# Substitutions in a nanobody designed against ribosomal protein bS6

Target, small ribosomal subunit protein bS6: MRKYEVMYIIRPNIDEESKKAVIERFNNVLTSNGAEITGTKDWGKRRLAYEINDFRDGFYQIVNVQSDAAAVQEFDRLAKISDDIIRHIVVKEEE

Starting nanobody, numbered sequentially along the chain: QVQLVESGGGLVQPGRSLRLSCAASGYTETIYWMAWYRQAPGKQRELVASIDYDGNTNYADSVKGRFTISRDNGKNTVYLQMNSLKPEDTAVYYCNVNDEGYWGQGTQVTVSS

Computed backbone of the complex, before any changes:
């Protein structure tokens, strides 16, 4: 088990209920694969430095987990094919 | 106070090299990725290179093979090694963190005979 921090950006043209569903879906991806969510941060809607797929804004979400690599690998896989996540990164925290 | 301070620009002849630095200070949050952008007179700002926390990089086609981005996570500092400079590289260079719409003053790079 290691500490990971996951940051992802949700497309800005999404209604509040659909955004909540995306956040819940991706939290469930982590927990269904054995992760313990130890914290979340909502950085809100922020202007992007440059357009990503014609978007100029995005909703930033941060999730801290304790897990094996499998949970974050599945998150990464699903985020890459999701139409709702425009960018993400997984960071291993130092021990 | 969050600050981005670019340095290392100058006037150089074509074919020469420059190394840019940018220090990000006042950040209490993780800096997941850092990037260099440039803006030439009369043009829009464009992405030059980016690097994430784990060291994965991406480059604009116009600079691939000539420029190298790197970062020092302990100092929240990003670097751009610019080799084989061309007049087309003339611009103000800006660093950026986390793809946010916050910018520093930039550093001027001029490549001219």
């Amino acid at each position: 088990m290691r500490k990971y921090e996951v940051m992802y950006i949700i497309r800005p043209n999404i209604d509040e209920e659909s955004k909540k569903a995306v956040i819940e879906r991706f939290n469930n991806v982590l927990t269904s694969n054995g992760a313990e969510i130890t914290g979340t941060k909502d950085w809100g809607k922020r202007r992007l430095a440059y357009e990503i797929n014609d978007f100029r804004d995005g909703f930033y979400q941060i999730v801290n987990v304790q897990s094996d690599a499998a949970a974050v690998q599945e998150f990464d896989r699903l985020a890459k094919i999701s139409d709702d996540i425009i960018r993400h990164i997984v960071v291993k925290e130092e021990e | 106070q969050v600050q981005l301070v670019e340095s290392g620009g100058g006037l150089v002849q074509p074919g020469r090299s420059l190394r840019l630095s940018c220090a990000a200070s006042g950040y209490t949050e993780t800096i997941y990725w850092m990037a260099w952008y440039r803006q030439a007179p009369g043009k829009q700002r464009e992405l030059v290179a980016s690097i994430d926390y784990d060291g994965n990089t991406n480059y604009a086609d116009s600079v691939k093979g000539r420029f190298t981005i790197s970062r020092d996570n302990g100092k929240n500092t990003v670097y751009l090694q610019m080799n084989s400079l061309k007049p087309e590289d003339t611009a103000v260079y800006y660093c950026n963190v986390n793809d946010e719409g916050y910018w520093g003053q930039g550093t001027q790079v001029t490549v001219s005979s």

All structures were computed, and each change in binding reflects how a structure prediction model rated the mutant's interface, with nothing measured.

## Y32->Q

The starting nanobody served as the reference for Y32->Q. Its Y32, in CDR1, hydrogen-bonded to target E5 and lay against E5, M7, W43, I62, I89 and V91. The modelled interface deteriorated, and the mutant could not be placed reliably. Glutamine can form hydrogen bonds, but probably could not replace an aromatic ring on this largely nonpolar strand surface.

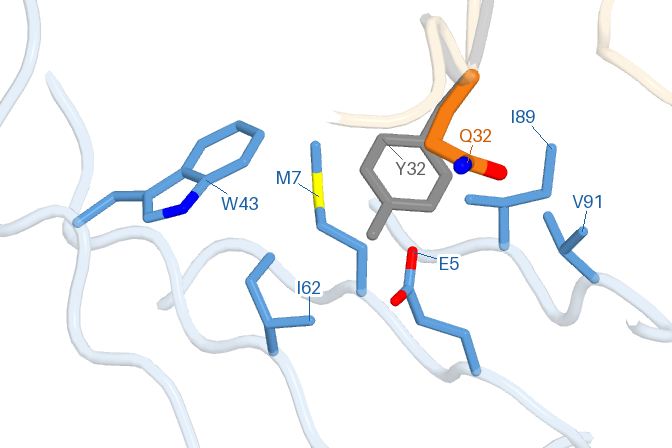
Y32->Q overlaid on the reference pose near target E5, M7 and W43, with the old side chain gray, the new one orange and target residues blue. Only one of the repeated predictions is pictured each time, with dashes for its possible hydrogen bonds; only those that persist from model to model count as bonds in the text.

## Y32->I, D99->W and G101->Y

This mutant combined Y32->I with D99->W and G101->Y in CDR3. D99 had formed a salt bridge with target R87 and a main-chain hydrogen bond with target A49, while G101 had bonded backbone to backbone with target R47. The combination was predicted to be harmful and gave no dependable pose. Losing the ring, losing the charge or crowding CDR3 could each have contributed.

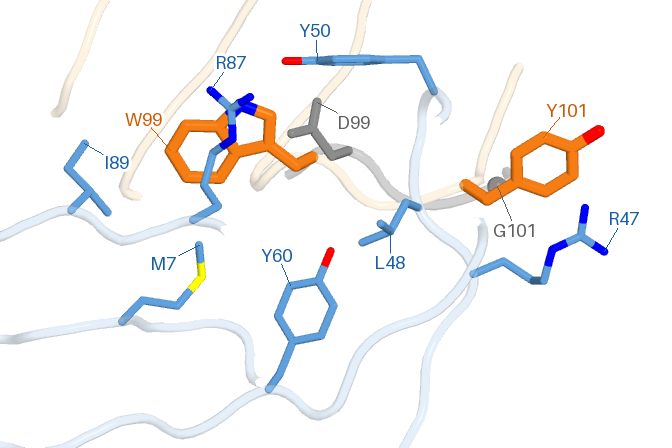
D99->W and G101->Y near target R47, Y60 and R87.

## Y32->I, Y53->A and G101->Y

Here Y32->I and G101->Y were joined by Y53->A, at a CDR2 residue that had rested on target V91. The modelled interface again deteriorated, leaving the binding mode uncertain. Both tyrosines that touched V91 were gone, which may have exposed that hydrophobic patch, although no substitution was isolated.

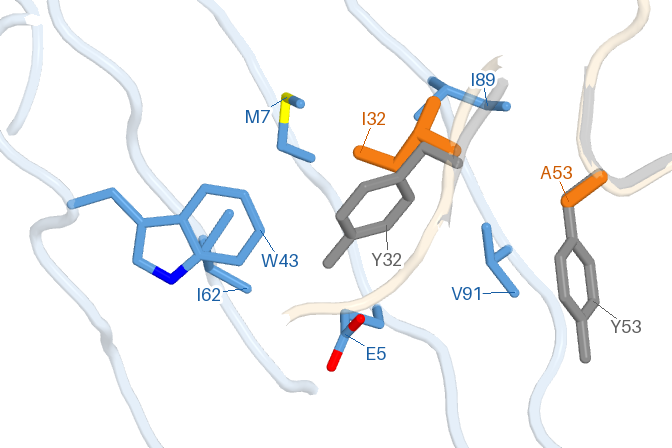
Y32->I and Y53->A overlaid on the reference pose near target M7, I89 and V91.

## Y53->K, E100->D and G101->I

Y53->K altered the contact with target V91, E100->D shortened the CDR3 acid that paired with target R46, and G101->I added a branched side chain where the backbone met target R47. Together they were predicted to be very harmful, and no reliable complex emerged. A charge beside valine, a shorter reach to arginine and a stiffer loop were all plausible causes.

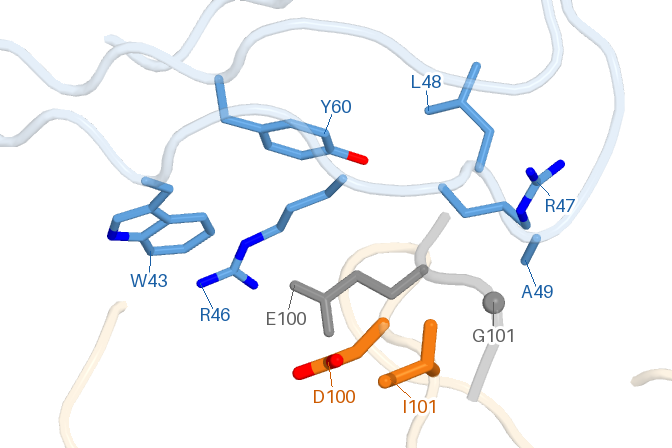
E100->D and G101->I near target R46, R47 and A49.

## Y32->T

Y32->T alone replaced the ring that spanned the target strands from W43 to V91. The modelled interface deteriorated sharply, with no trustworthy pose. Threonine retains a hydroxyl, but was probably too short to reach target E5 or cover the surrounding hydrophobic residues.

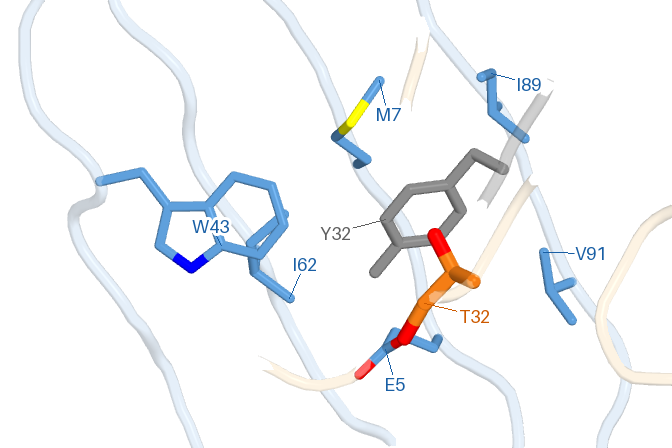
Y32->T near target E5, M7, W43 and V91.

## T30->S, Y32->S and D99->E

T30->S and Y32->S changed both CDR1 residues that hydrogen-bonded to target E5, and D99->E lengthened the partner of target R87. A large deterioration of the modelled interface followed, and the nanobody's position became uncertain. Two of the substitutions were conservative, so loss of the Y32 ring was the likeliest explanation, though this mutant could not establish it.

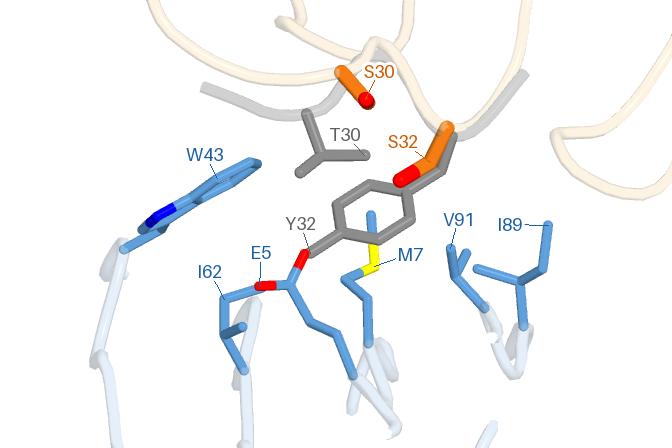
Y32->S and T30->S overlaid on the reference pose near target E5, M7 and W43.

## T30->K, Y32->F and D99->K

T30->K and Y32->F removed the two hydroxyls beside target E5, while D99->K reversed the charge facing target R87. This set was predicted to be strongly harmful and yielded no credible pose. Keeping a ring at position 32 was not enough in this combination. The missing hydrogen bonds or repulsion between lysine and arginine may have been responsible.

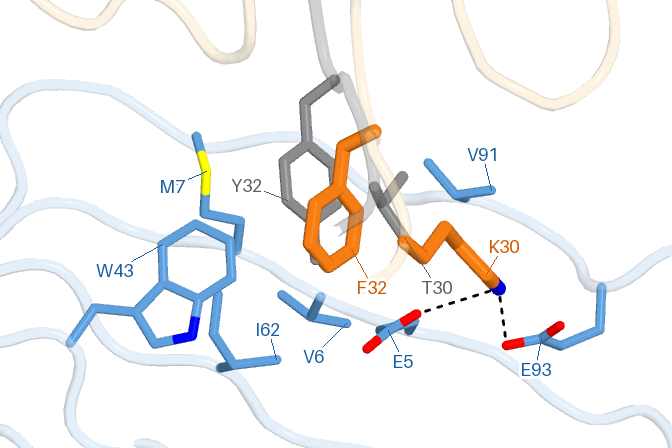
Y32->F and T30->K near target E5, M7 and W43.

## E29->Y, Y32->P and G101->L

E29 in CDR1 had lain against target W43 and hydrogen-bonded to it. E29->Y was combined with Y32->P on the strand surface and G101->L beside target R47. The modelled interface deteriorated severely, and the complex was poorly defined. Proline removed the ring's broad contact and may have distorted CDR1, but its effect could not be separated from the others.

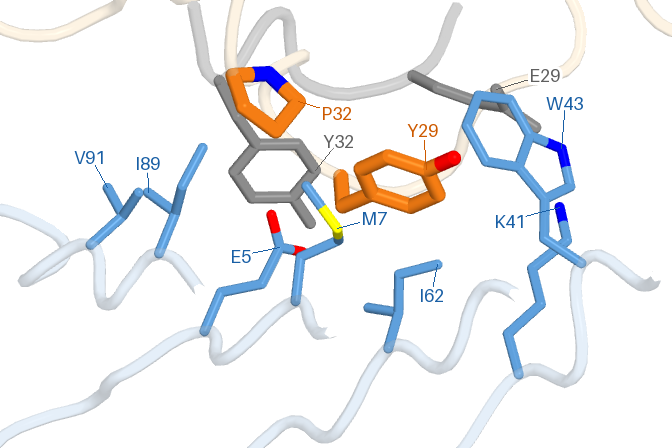
Y32->P and E29->Y near target E5, K41 and W43.

## E100->W

E100->W exchanged the acid paired with target R46 for a large, neutral ring. The substitution was predicted to be harmful, and no dependable placement was found. Although tryptophan can stack against arginine, the result suggested that this site preferred a complementary charge or could not take the bulk.

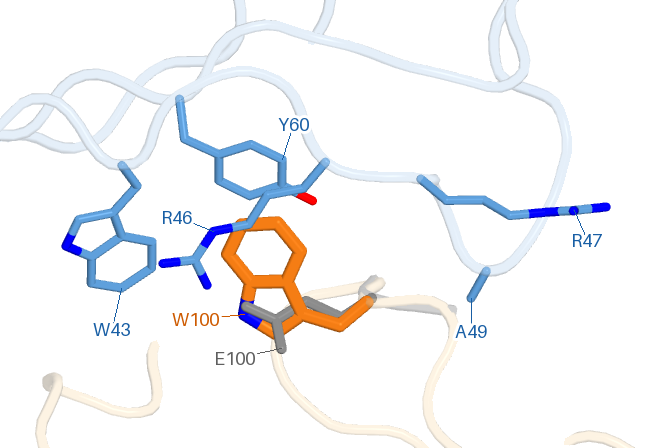
E100->W overlaid on the reference pose near target W43, R46 and R47.

## W33->I

W33->I reduced a CDR1 side chain that had covered target M7, I9, R87 and I89. The modelled interface improved, and this mutant became the reference.

I33 touched only target I89. Nanobody D54 gained contact with target V91 and a hydrogen bond to the target K92 backbone, and nanobody N98 reached target M7. The nanobody's T30 lost its bond to target E5, and its D52 left target I89. The smaller residue may have let neighbouring loops settle differently, but the contacts did not clearly explain the gain.

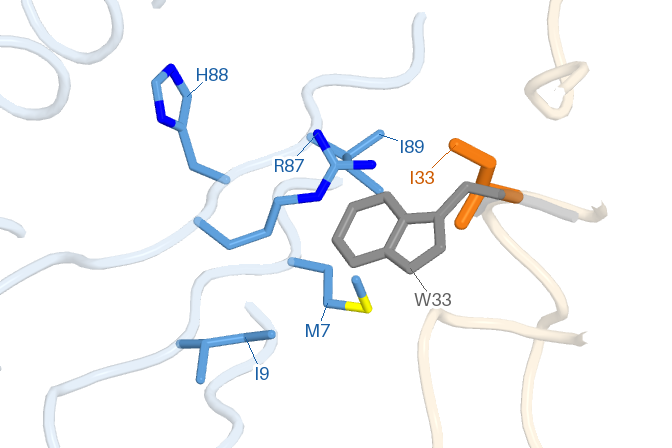
W33->I near target M7, I9, R87 and I89.

## Y27->W

Y27->W enlarged a CDR1 residue that only grazed target W43 and R46. Relative to the new reference, it was predicted to be harmful. W27 made no consistent contact with the target, and nanobody N98 lost its contact with target M7. The larger ring may have disturbed the loops without adding any interaction.

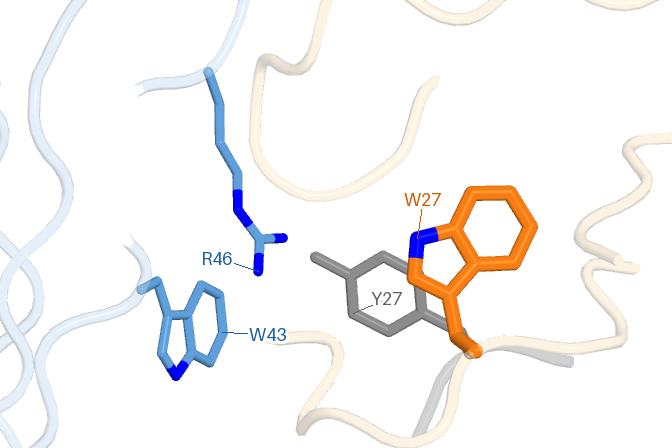
Y27->W near target W43 and R46.

## D52->W, Y53->H and N96->E

This mutant carried D52->W and Y53->H in CDR2 and N96->E in CDR3. In the reference, D52 had no persistent target contact, Y53 lay on target V91, and N96 brushed target A49. The modelled interface improved greatly, and all three substitutions were carried forward.

The pose shifted. W52 covered target M7, I9, R87 and I89, the residues once contacted by W33, while H53 touched target I89 and V91 and E96 remained peripheral. Nanobody E29 and Y37 gained contacts with target K41 and A49, respectively, and T30 recovered its bond to target E5. I33 left target I89, and D54 lost target V91 and K92. Refilling the hydrophobic patch from CDR2 was a likely source of the gain, although W52 was not tested alone.

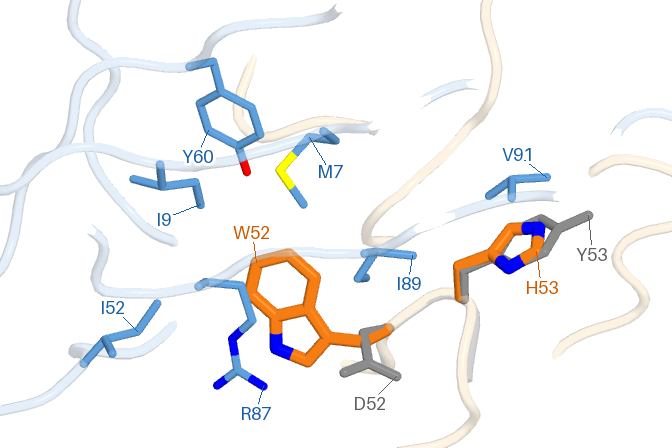
D52->W and Y53->H near target M7, I9, R87, I89 and V91, with the old binder overlaid on the new pose.

## H53->Y

H53->Y restored tyrosine where histidine lay against target I89 and V91. It was predicted to be harmless, with no clear benefit, and the reference kept H53. Y53 touched the same two residues, suggesting that either ring sufficed and that histidine had contributed little to the preceding gain.

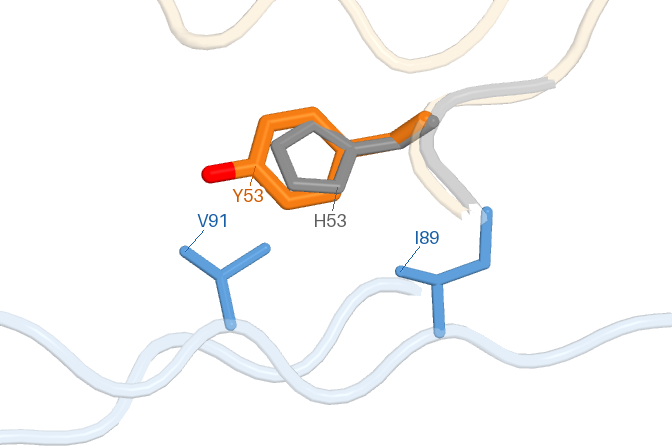
H53->Y near target I89 and V91.

## H53->I, E96->N and G101->A

H53->I placed an aliphatic side chain at the contact with target I89 and V91. It came with E96->N, a reversion at the fringe near target A49, and G101->A, at a residue that no longer held a stable target contact. The set was predicted to be helpful and became the reference.

I53 kept both contacts, while N96 and A101 made no lasting ones. Nanobody W52 gained packing and a hydrogen bond with target Y50 but lost target I9, and Y32 exchanged target I62 for V91. Isoleucine plausibly suited its two aliphatic neighbours, though indirect effects from CDR3 could not be excluded.

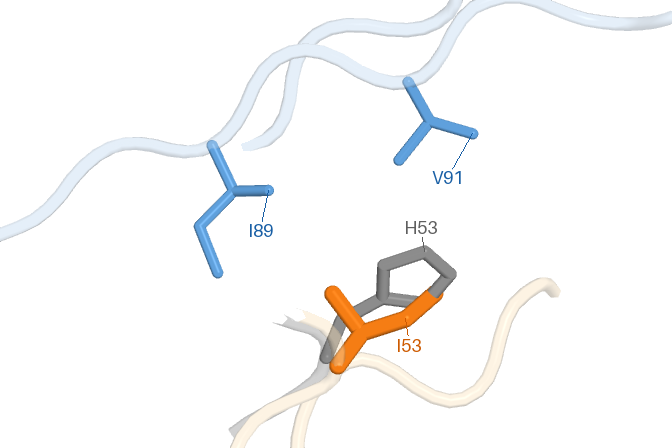
H53->I near target I89 and V91.

## W52->D, I53->Y and A101->Y

W52->D and I53->Y restored the original CDR2, replacing residues that together covered target M7, Y50, R87, I89 and V91. A101->Y enlarged a residue with no steady partner. The modelled interface deteriorated markedly.

D52 only skimmed target I89, and Y53 retained just V91. Y101 lay along target R47, L48 and A49, with a main-chain bond to R47, and Y32 regained target I62. However, nanobody E29, Y37 and D54 lost their links to target K41, A49 and R87, respectively. The new contacts apparently could not compensate for the missing tryptophan.

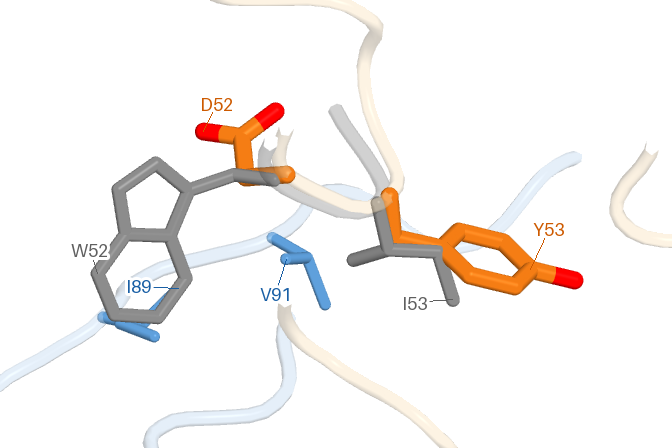
W52->D and I53->Y near target I89 and V91, with the old binder overlaid on the new pose.

## S50->F, D54->A and N58->S

S50->F, D54->A and N58->S all lay in CDR2. S50 had lightly touched target A49 and Y50, D54 had formed a salt bridge with target R87, and N58 had rested against target Y50. The mutant was predicted to be very harmful and could not be positioned reliably. The lost charge pair, or crowding and lost packing at the target loop, may have accounted for this.

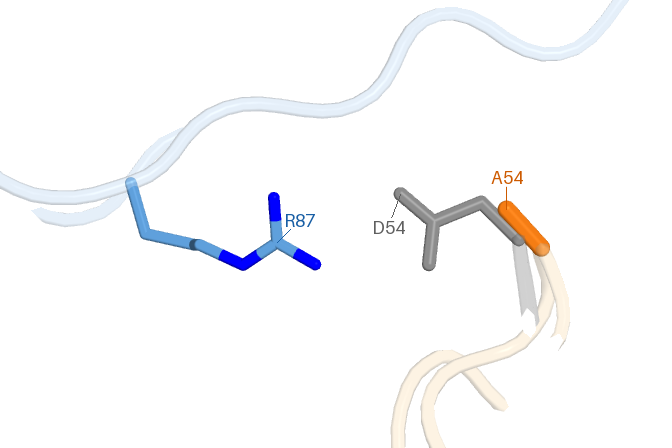
D54->A overlaid on the reference pose near target R87.

## The best design and what bS6 favors

The best design carried W33->I, D52->W, Y53->I and G101->A. Its modelled interface was confidently placed and much improved over the start.

Final nanobody: QVQLVESGGGLVQPGRSLRLSCAASGYTETIYIMAWYRQAPGKQRELVASIWIDGNTNYADSVKGRFTISRDNGKNTVYLQMNSLKPEDTAVYYCNVNDEAYWGQGTQVTVSS

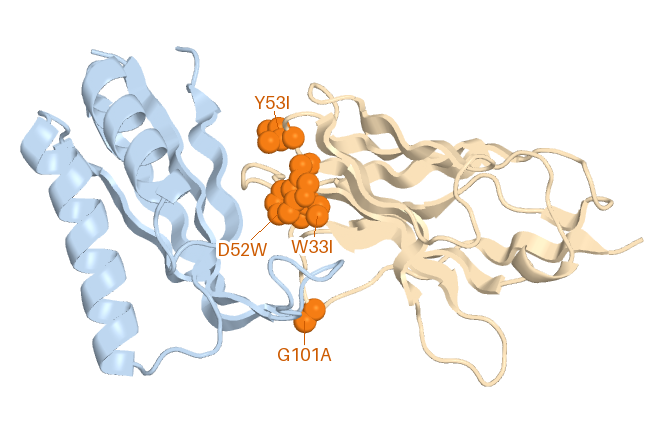
The final complex, with the target pale blue, the nanobody pale orange and side chains that differ from the start as orange spheres.

The predictions favored broad hydrophobic coverage of the target strands, supported by polar partners. Nanobody Y32 covered target M7, W43, I89 and V91 and, with T30, hydrogen-bonded to target E5. Tryptophan at 52, alongside the smaller I33, bridged target M7, Y50, R87 and I89. Position 53 accepted a ring or an aliphatic side chain against target I89 and V91.

Around this core, nanobody E29, D54 and E100 paired with target K41, R87 and R46, respectively. Nanobody D99 hydrogen-bonded to target Y60 and the A49 backbone, while Y37, L47 and N58 lay against the target's A49 and Y50.

The predictions disfavored replacing Y32, which was harmful in every mutant that did so, and placing tryptophan at 27 or 100. Removing W52 or the acids at 54 and 99, or putting a bulky residue at 101, also accompanied poorer modelled interfaces, although those substitutions were tested only in combination.